How does a small helical protein grip a surface where greasy side chains sit among charges and exposed backbone? It must cover the nonpolar patch without stranding the polar groups around it. That is the problem posed to a 72-residue minibinder by the tRNA-binding domain of the phenylalanine--tRNA ligase beta subunit from Ehrlichia canis. Nobody has measured binding here; every structure and outcome is a computed prediction.

Target sequence: CEHLKTFVIAEVLEVNPHHSANKLKICKVSDGKQILQVVCGASNVKVGMKSVLACVGSIMPTDQSIIEVVKLRGVESYGMLCSNDELGIVDHRNSKNGIIELPNTYNVGDTFF

Starting binder: SREEREARRFVRRMAILVERWASGEDSASAMVRFAAGLVRARKNPTLGRLFRESYEENPAFRALTDRILADQ

Co-folded model of the target and the binder:
């Protein structure tokens, strides 16, 4: 489906605490073309991690919401790092905690679907 | 109408995000996705009306809406 091409493999380059929100992290994420600021609340986010970025304009398969640039606690976010649940992926082997962690063999900038 | 049914389905999904936020589970992801829903509701009169109905009827929906708007 054409809508799924906006879900790309991305690498977390920086993780900084959000100054006014304990559970939020301010991340710098590479999509292979540019570095984007993305706010993330997942406990497992870490520098060097590869994950799935829903780019701005993405239509979430589970609820049809459209990812927009949003400001959370004063910080702009230009996309969303996805969990399995958010993509509608059933994975009986993995915990539902946190964002998807991809093996380093995945290429940043490639479409995930 | 089909438009009305689809909008009501969307709002029900947004209410689920509100409950996840209220329970403390996945609260950051819920906030991001709900905020995107509010942007969409501003652009679509049917969603706007249904969001307002939920705002008036659902304390948690109201609380998250107020939180997101205060952040803007």
């Amino acid at each position: 489906c054409e809508h799924l091409k906006t879900f790309v493999i991305a690498e977390v380059l920086e993780v900084n605490p959000h100054h006014s929100a304990n559970k939020l992290k301010i991340c710098k994420v590479s999509d292979g073309k540019q570095i984007l600021q993305v706010v993330c609340g997942a406990s497992n986010v870490k520098v060097g991690m590869k994950s799935v970025l829903a780019c701005v304009g993405s239509i979430m398969p589970t609820d049809q919401s459209i990812i927009e640039v949003v400001k959370l606690r004063g910080v702009e976010s230009y996309g969303m790092l996805c969990s399995n649940d958010e993509l509608g992926i059933v994975d009986h082997r993995n915990s539902k905690n946190g964002i998807i962690e991809l093996p380093n063999t995945y290429n940043v900038g490639d479409t995930f679907f | 109408s089909r438009e009305e049914r689809e909008a009501r389905r969307f709002v029900r999904r947004m209410a689920i995000l509100v409950e996840r936020w209220a329970s403390g589970e996945d609260s950051a992801s819920a906030m991001v996705r709900f905020a995107a829903g509010l942007v969409r509701a501003r652009k679509n009169p049917t969603l706007g009306r249904l969001f307002r109905e939920s705002y008036e009827e659902n304390p948690a929906f109201r609380a998250l809406t107020d939180r997101i708007l205060a952040d803007q």

The binder's second helix lies across target V70, L72 and M80 and reaches the acidic D63, E68 and E86. Its first helix meets target D63 to S65, and its fourth helix and tail run beside target K71 to R73. Each round makes its swaps on the best design so far.

Q: In round 1, is M31E/R40L predicted to improve binding, or to be a liability?

A: A liability. In helix 2, M31 rests on target L72 and R40 hydrogen-bonds to the backbone of target Q64. The variant has no reliable pose. Putting a charge against leucine may be costly, but neither swap can be blamed separately.

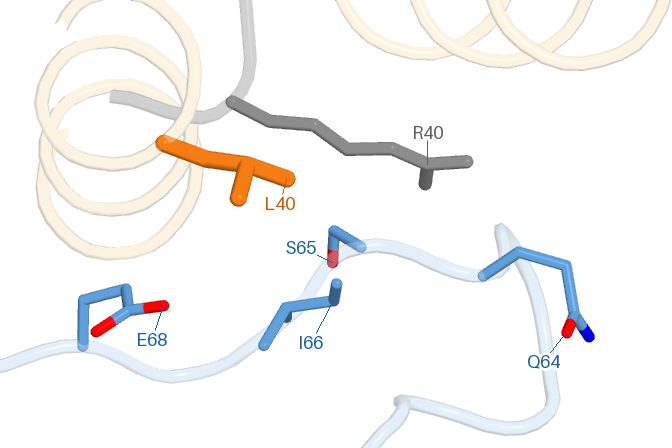
R40L near target Q64, S65, I66 and E68, with the old side chain gray, the new one orange and target residues blue. In every panel, a dashed line is a polar contact in that particular model; the text goes by what most predictions agree on, which may be fewer bonds.

Q: Would dropping R40H from the panel mean missing a better binder?

A: No, it is predicted to bind about the same. Histidine trades the bond to target Q64 for contact with I66, while binder F10 and M14 lose touch with target Q64 and D63, respectively. The arginine's bond seems dispensable.

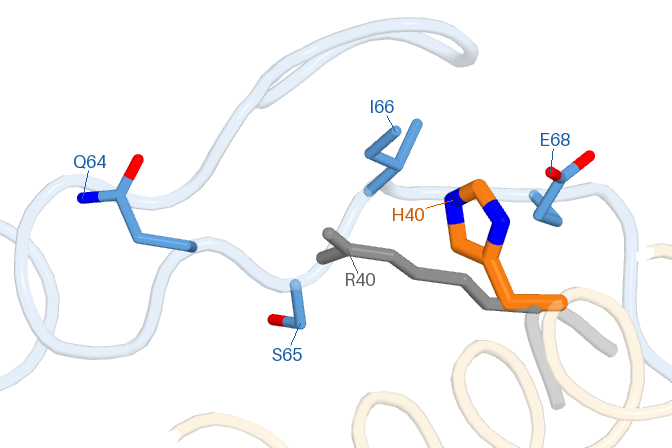
R40H beside target Q64, S65, I66 and E68.

Q: Does D71W improve binding to the target?

A: No, predicted binding worsens. D71, in helix 4, touches target L72 and R73 and hydrogen-bonds to the R73 backbone. Bulky tryptophan probably cannot reproduce that fit, though the variant's placement is too uncertain to tell.

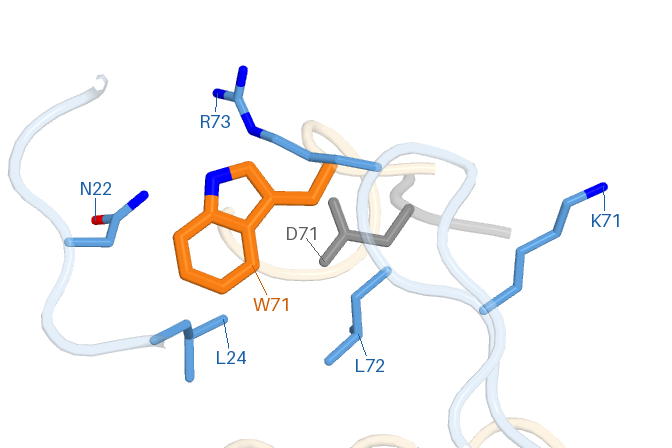
D71W with target K71, L72 and R73.

Q: True or false: K43E would favor binding.

A: False; modelled binding is essentially unaffected. K43, in helix 2, forms a salt bridge with target E68, whereas glutamate finds no lasting partner. The bridge apparently adds little, as is common when water competes for the charges.

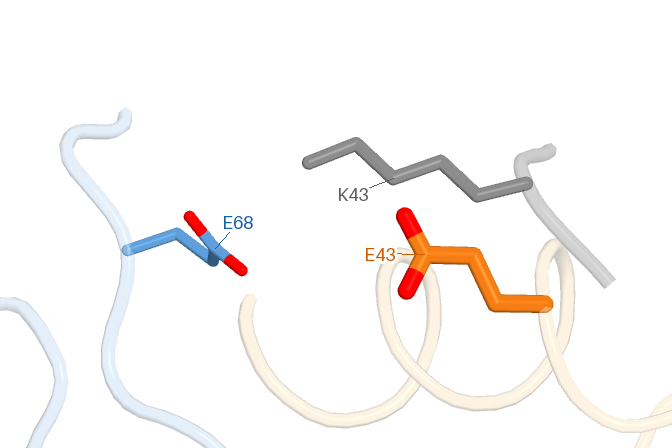
K43E and target E68.

Q: Can you say whether M14V/K43E raises binding?

A: It doesn't; computed binding is flat. M14, in helix 1, lies against target D63, and K43 pairs with target E68. No dependable pose emerges for the variant, so contacts cannot explain the tie.

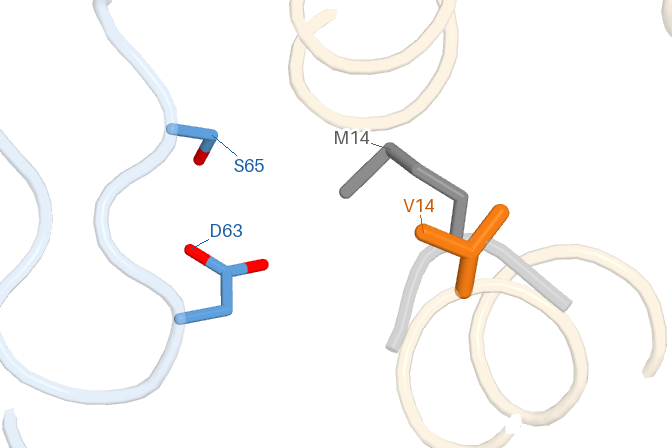
M14V near target D63 and S65.

Q: How does V39S alter the interaction between binder and target?

A: The predicted interaction is enhanced, and V39S is carried forward. In helix 2, valine leans on target E68, while serine hydrogen-bonds to it. Binder R13 also gains a bond to the target T62 backbone, and binder A28 reaches target V39 and C40. A hydroxyl suits a carboxylate, but the benefit may come from this wider settling.

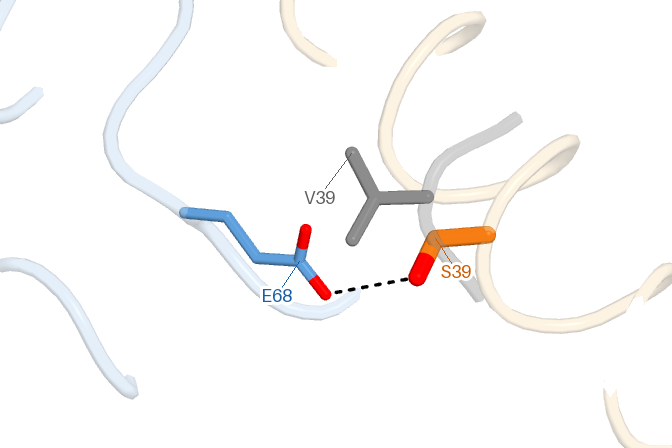
V39S beside target E68.

Q: In round 7, does V32I improve binding, or is it a liability?

A: It greatly improves predicted binding, and we keep it. Valine in helix 2 already meets target L72 and M80; isoleucine holds both and adds I67. Its extra carbon probably fills spare room in this hydrophobic patch.

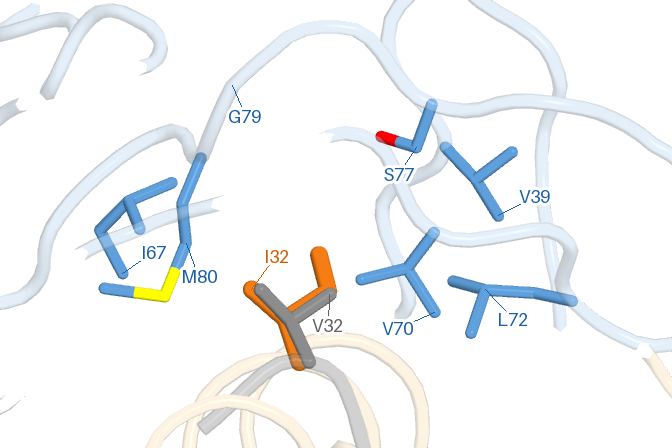
V32I among target I67, V70, L72 and M80.

Q: If we leave R67K off the panel, do we miss a better binder?

A: No, predicted binding declines. R67, in helix 4, lies against target R73 despite their like charges. Lysine stays near that charge but loses the packing. Arginine's flat end may provide contact that offsets the repulsion.

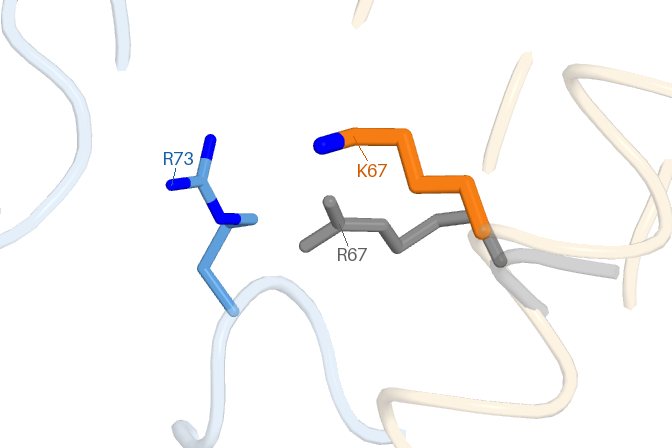
R67K near target R73.

Q: Does A36G improve binding to the target?

A: Yes, in the prediction, and it joins V39S and V32I. Alanine in helix 2 presses on target S65, while glycine only grazes I66. Binder F10 regains target Q64, and binder R33 reaches target M60. Glycine usually costs helix stability, but removing a methyl may let neighbors sit closer.

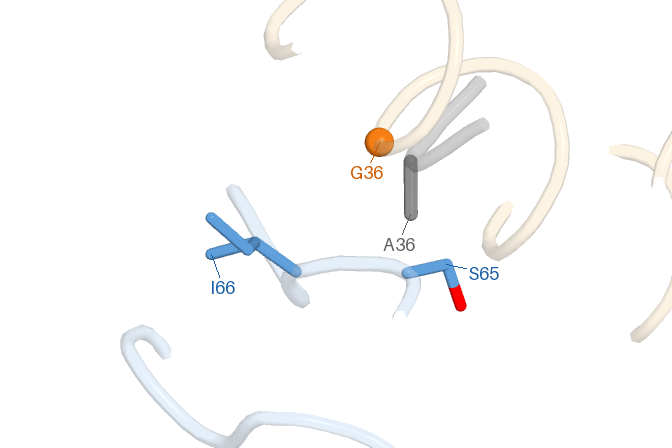
A36G beside target S65 and I66.

Q: True or false: relative to the best design so far, D71R would favor binding.

A: False; it is expected to disfavor binding strongly. Aspartate here touches target K71 and bonds to the R73 backbone. Arginine holds no stable contact, and binder Q72 loses its backbone bond too. A long cation seems ill suited to this positive stretch of the target.

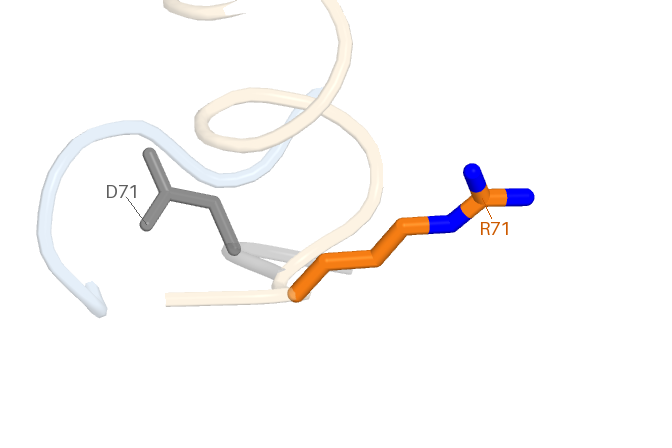
D71R, with the old binder laid onto the new pose and no target residue close enough to draw.

Q: Can you say whether R13T/Q72Y raises binding?

A: It doesn't; it lowers computed binding sharply. Threonine in helix 1 retains arginine's contact with target D63. At the binder's tip, tyrosine bonds to the backbone of target V69 instead of K71. The F10 and R33 contacts gained with A36G disappear. This round cannot divide the blame.

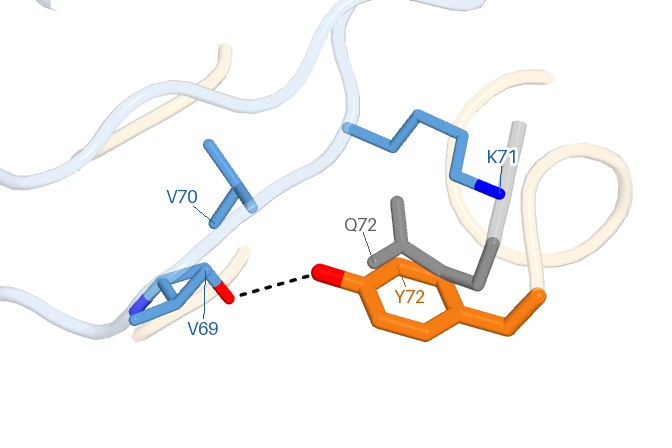
Q72Y with target V69, V70 and K71.

Q: How does S39I alter the interaction?

A: It leaves the modelled interaction about the same, so serine stays. Isoleucine replaces the hydrogen bond to target E68 with packing. That tempers our reading of round 6: the bond is evidently not essential.

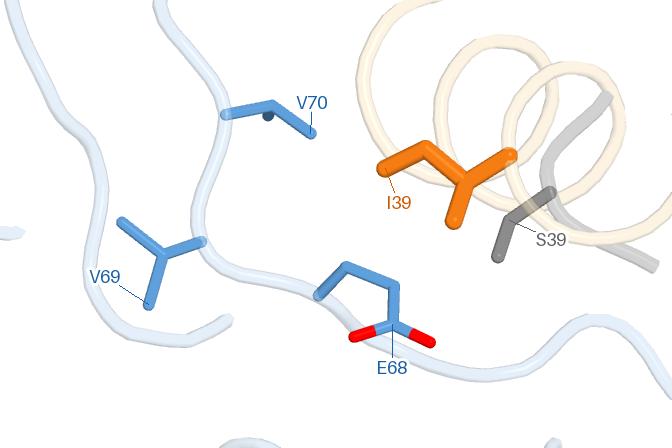
S39I near target E68, V69 and V70.

Q: On the present design, does R40H improve binding, or is it a liability?

A: Neither; it is predicted to be neutral, and arginine stays. The bond to the target Q64 backbone goes, and histidine makes no consistent contact in return. Again, position 40 appears to contribute little.

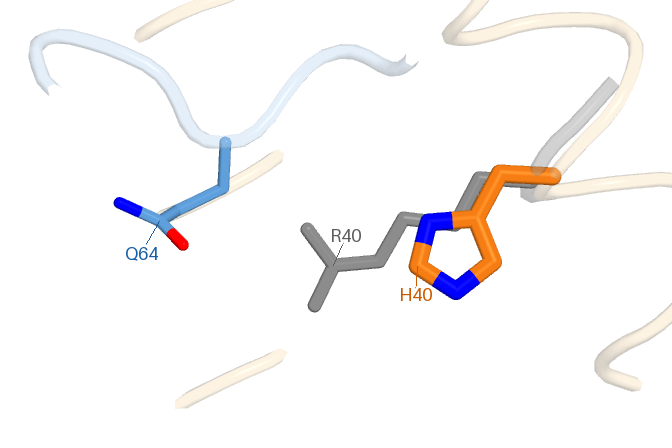
R40H and target Q64.

Q: Would skipping Q72Y on its own mean missing a better binder?

A: No, predicted binding falls. Glutamine's bond to the target K71 backbone gives way to packing against V70 and L72 and a backbone bond with R73, which also gains a salt bridge to binder D71. Yet binder F10, M14 and R33 each lose a contact. Local gains may come at the expense of the overall fit.

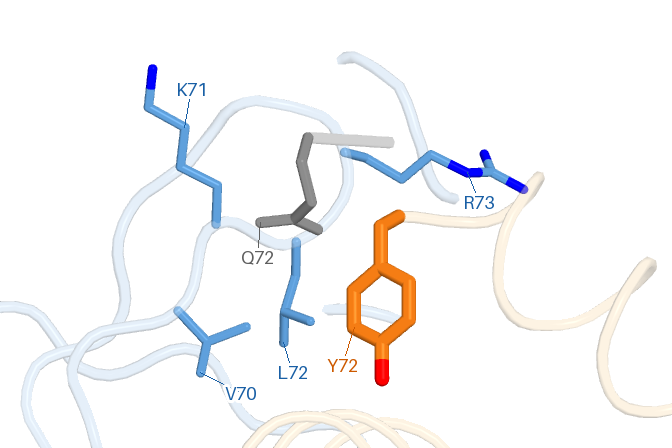
Q72Y beside target V70 to R73, with the old binder laid onto the new pose.

Q: Does A28N improve binding to the target?

A: No, it makes modelled binding far worse. Alanine in helix 2 touches target C40. Asparagine meets target L24 and G41 instead, and binder I32 loses target I67 and V70. A polar amide plausibly fits this nonpolar corner poorly and disturbs the packing nearby.

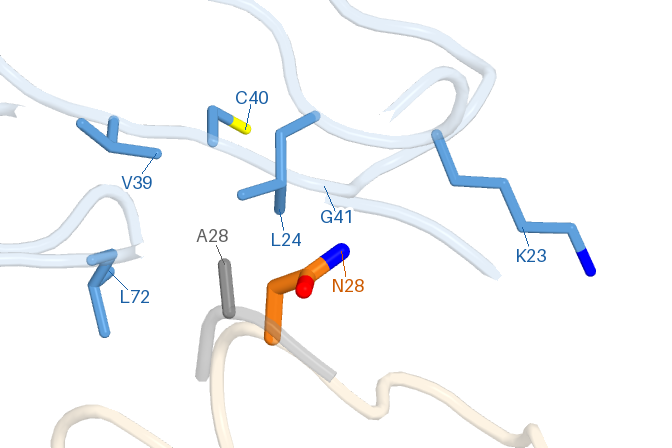
A28N among target L24, V39, C40 and G41.

Q: True or false: S29D would favor binding.

A: False; it is predicted to disfavor it. Serine in helix 2 hydrogen-bonds to target E86. Aspartate touches target M80 and E86 but sets one negative charge beside another, a likely source of the penalty. Binder R33 also slips off target M60.

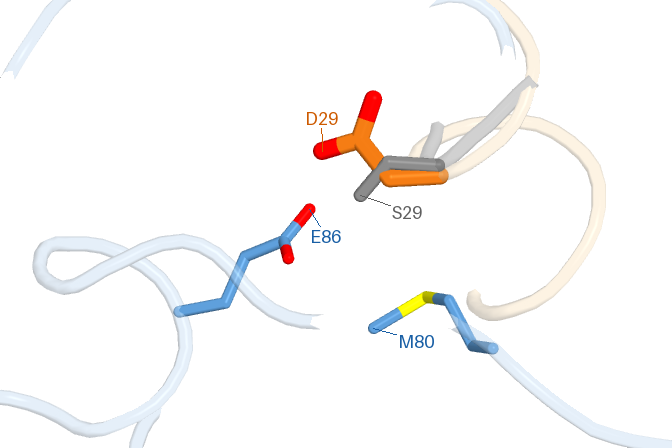
S29D beside target M80 and E86.

Q: Can you say whether A28V/R40H raises binding?

A: It does, as computed, and both swaps are kept. Valine retains alanine's contact with target C40 and adds L24, V39 and G41, although binder I32 loses target I67. Histidine gives up the bond to target Q64 and merely brushes I66. Since R40H alone is neutral on this same design, valine's nonpolar bulk probably supplies the gain.

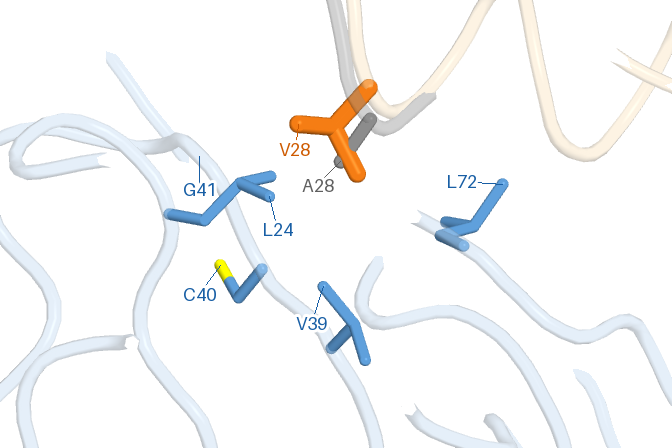
A28V among target L24, V39, C40 and G41.

The best design overall carries A28V/V32I/A36G/V39S/R40H. It is predicted to bind far better than the start, with a confidently modelled interface.

Final binder: SREEREARRFVRRMAILVERWASGEDSVSAMIRFAGGLSHARKNPTLGRLFRESYEENPAFRALTDRILADQ

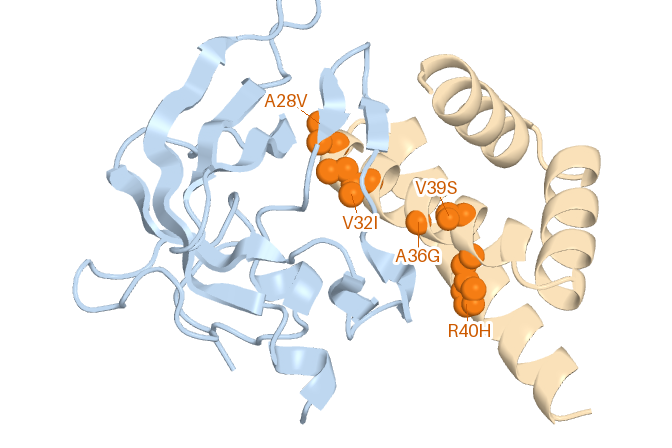
The final complex, with the target pale blue, the binder pale orange and side chains that differ from the start as orange spheres.

So what does this target want? The predictions favor a nonpolar face on helix 2: valine at 28 against target L24 and V39 to G41, and isoleucine at 32 against target V70, L72 and M80, flanked by binder M31 and A35. Glycine is preferred to alanine at 36.

Around that core, they favor serine at 29 for target E86, arginine over lysine at 67, and aspartate at 71 and glutamine at 72 for the target's backbone. Binder R33 bridges to target D63 and binder F10 covers target Q64 and S65, though neither is tested by a swap. Binder positions 39, 40 and 43 are more forgiving, although serine outdoes valine at 39. The predictions argue against an amide at 28, an acid at 29, tryptophan or arginine at 71, and tyrosine at 72, even when the swap adds contacts of its own.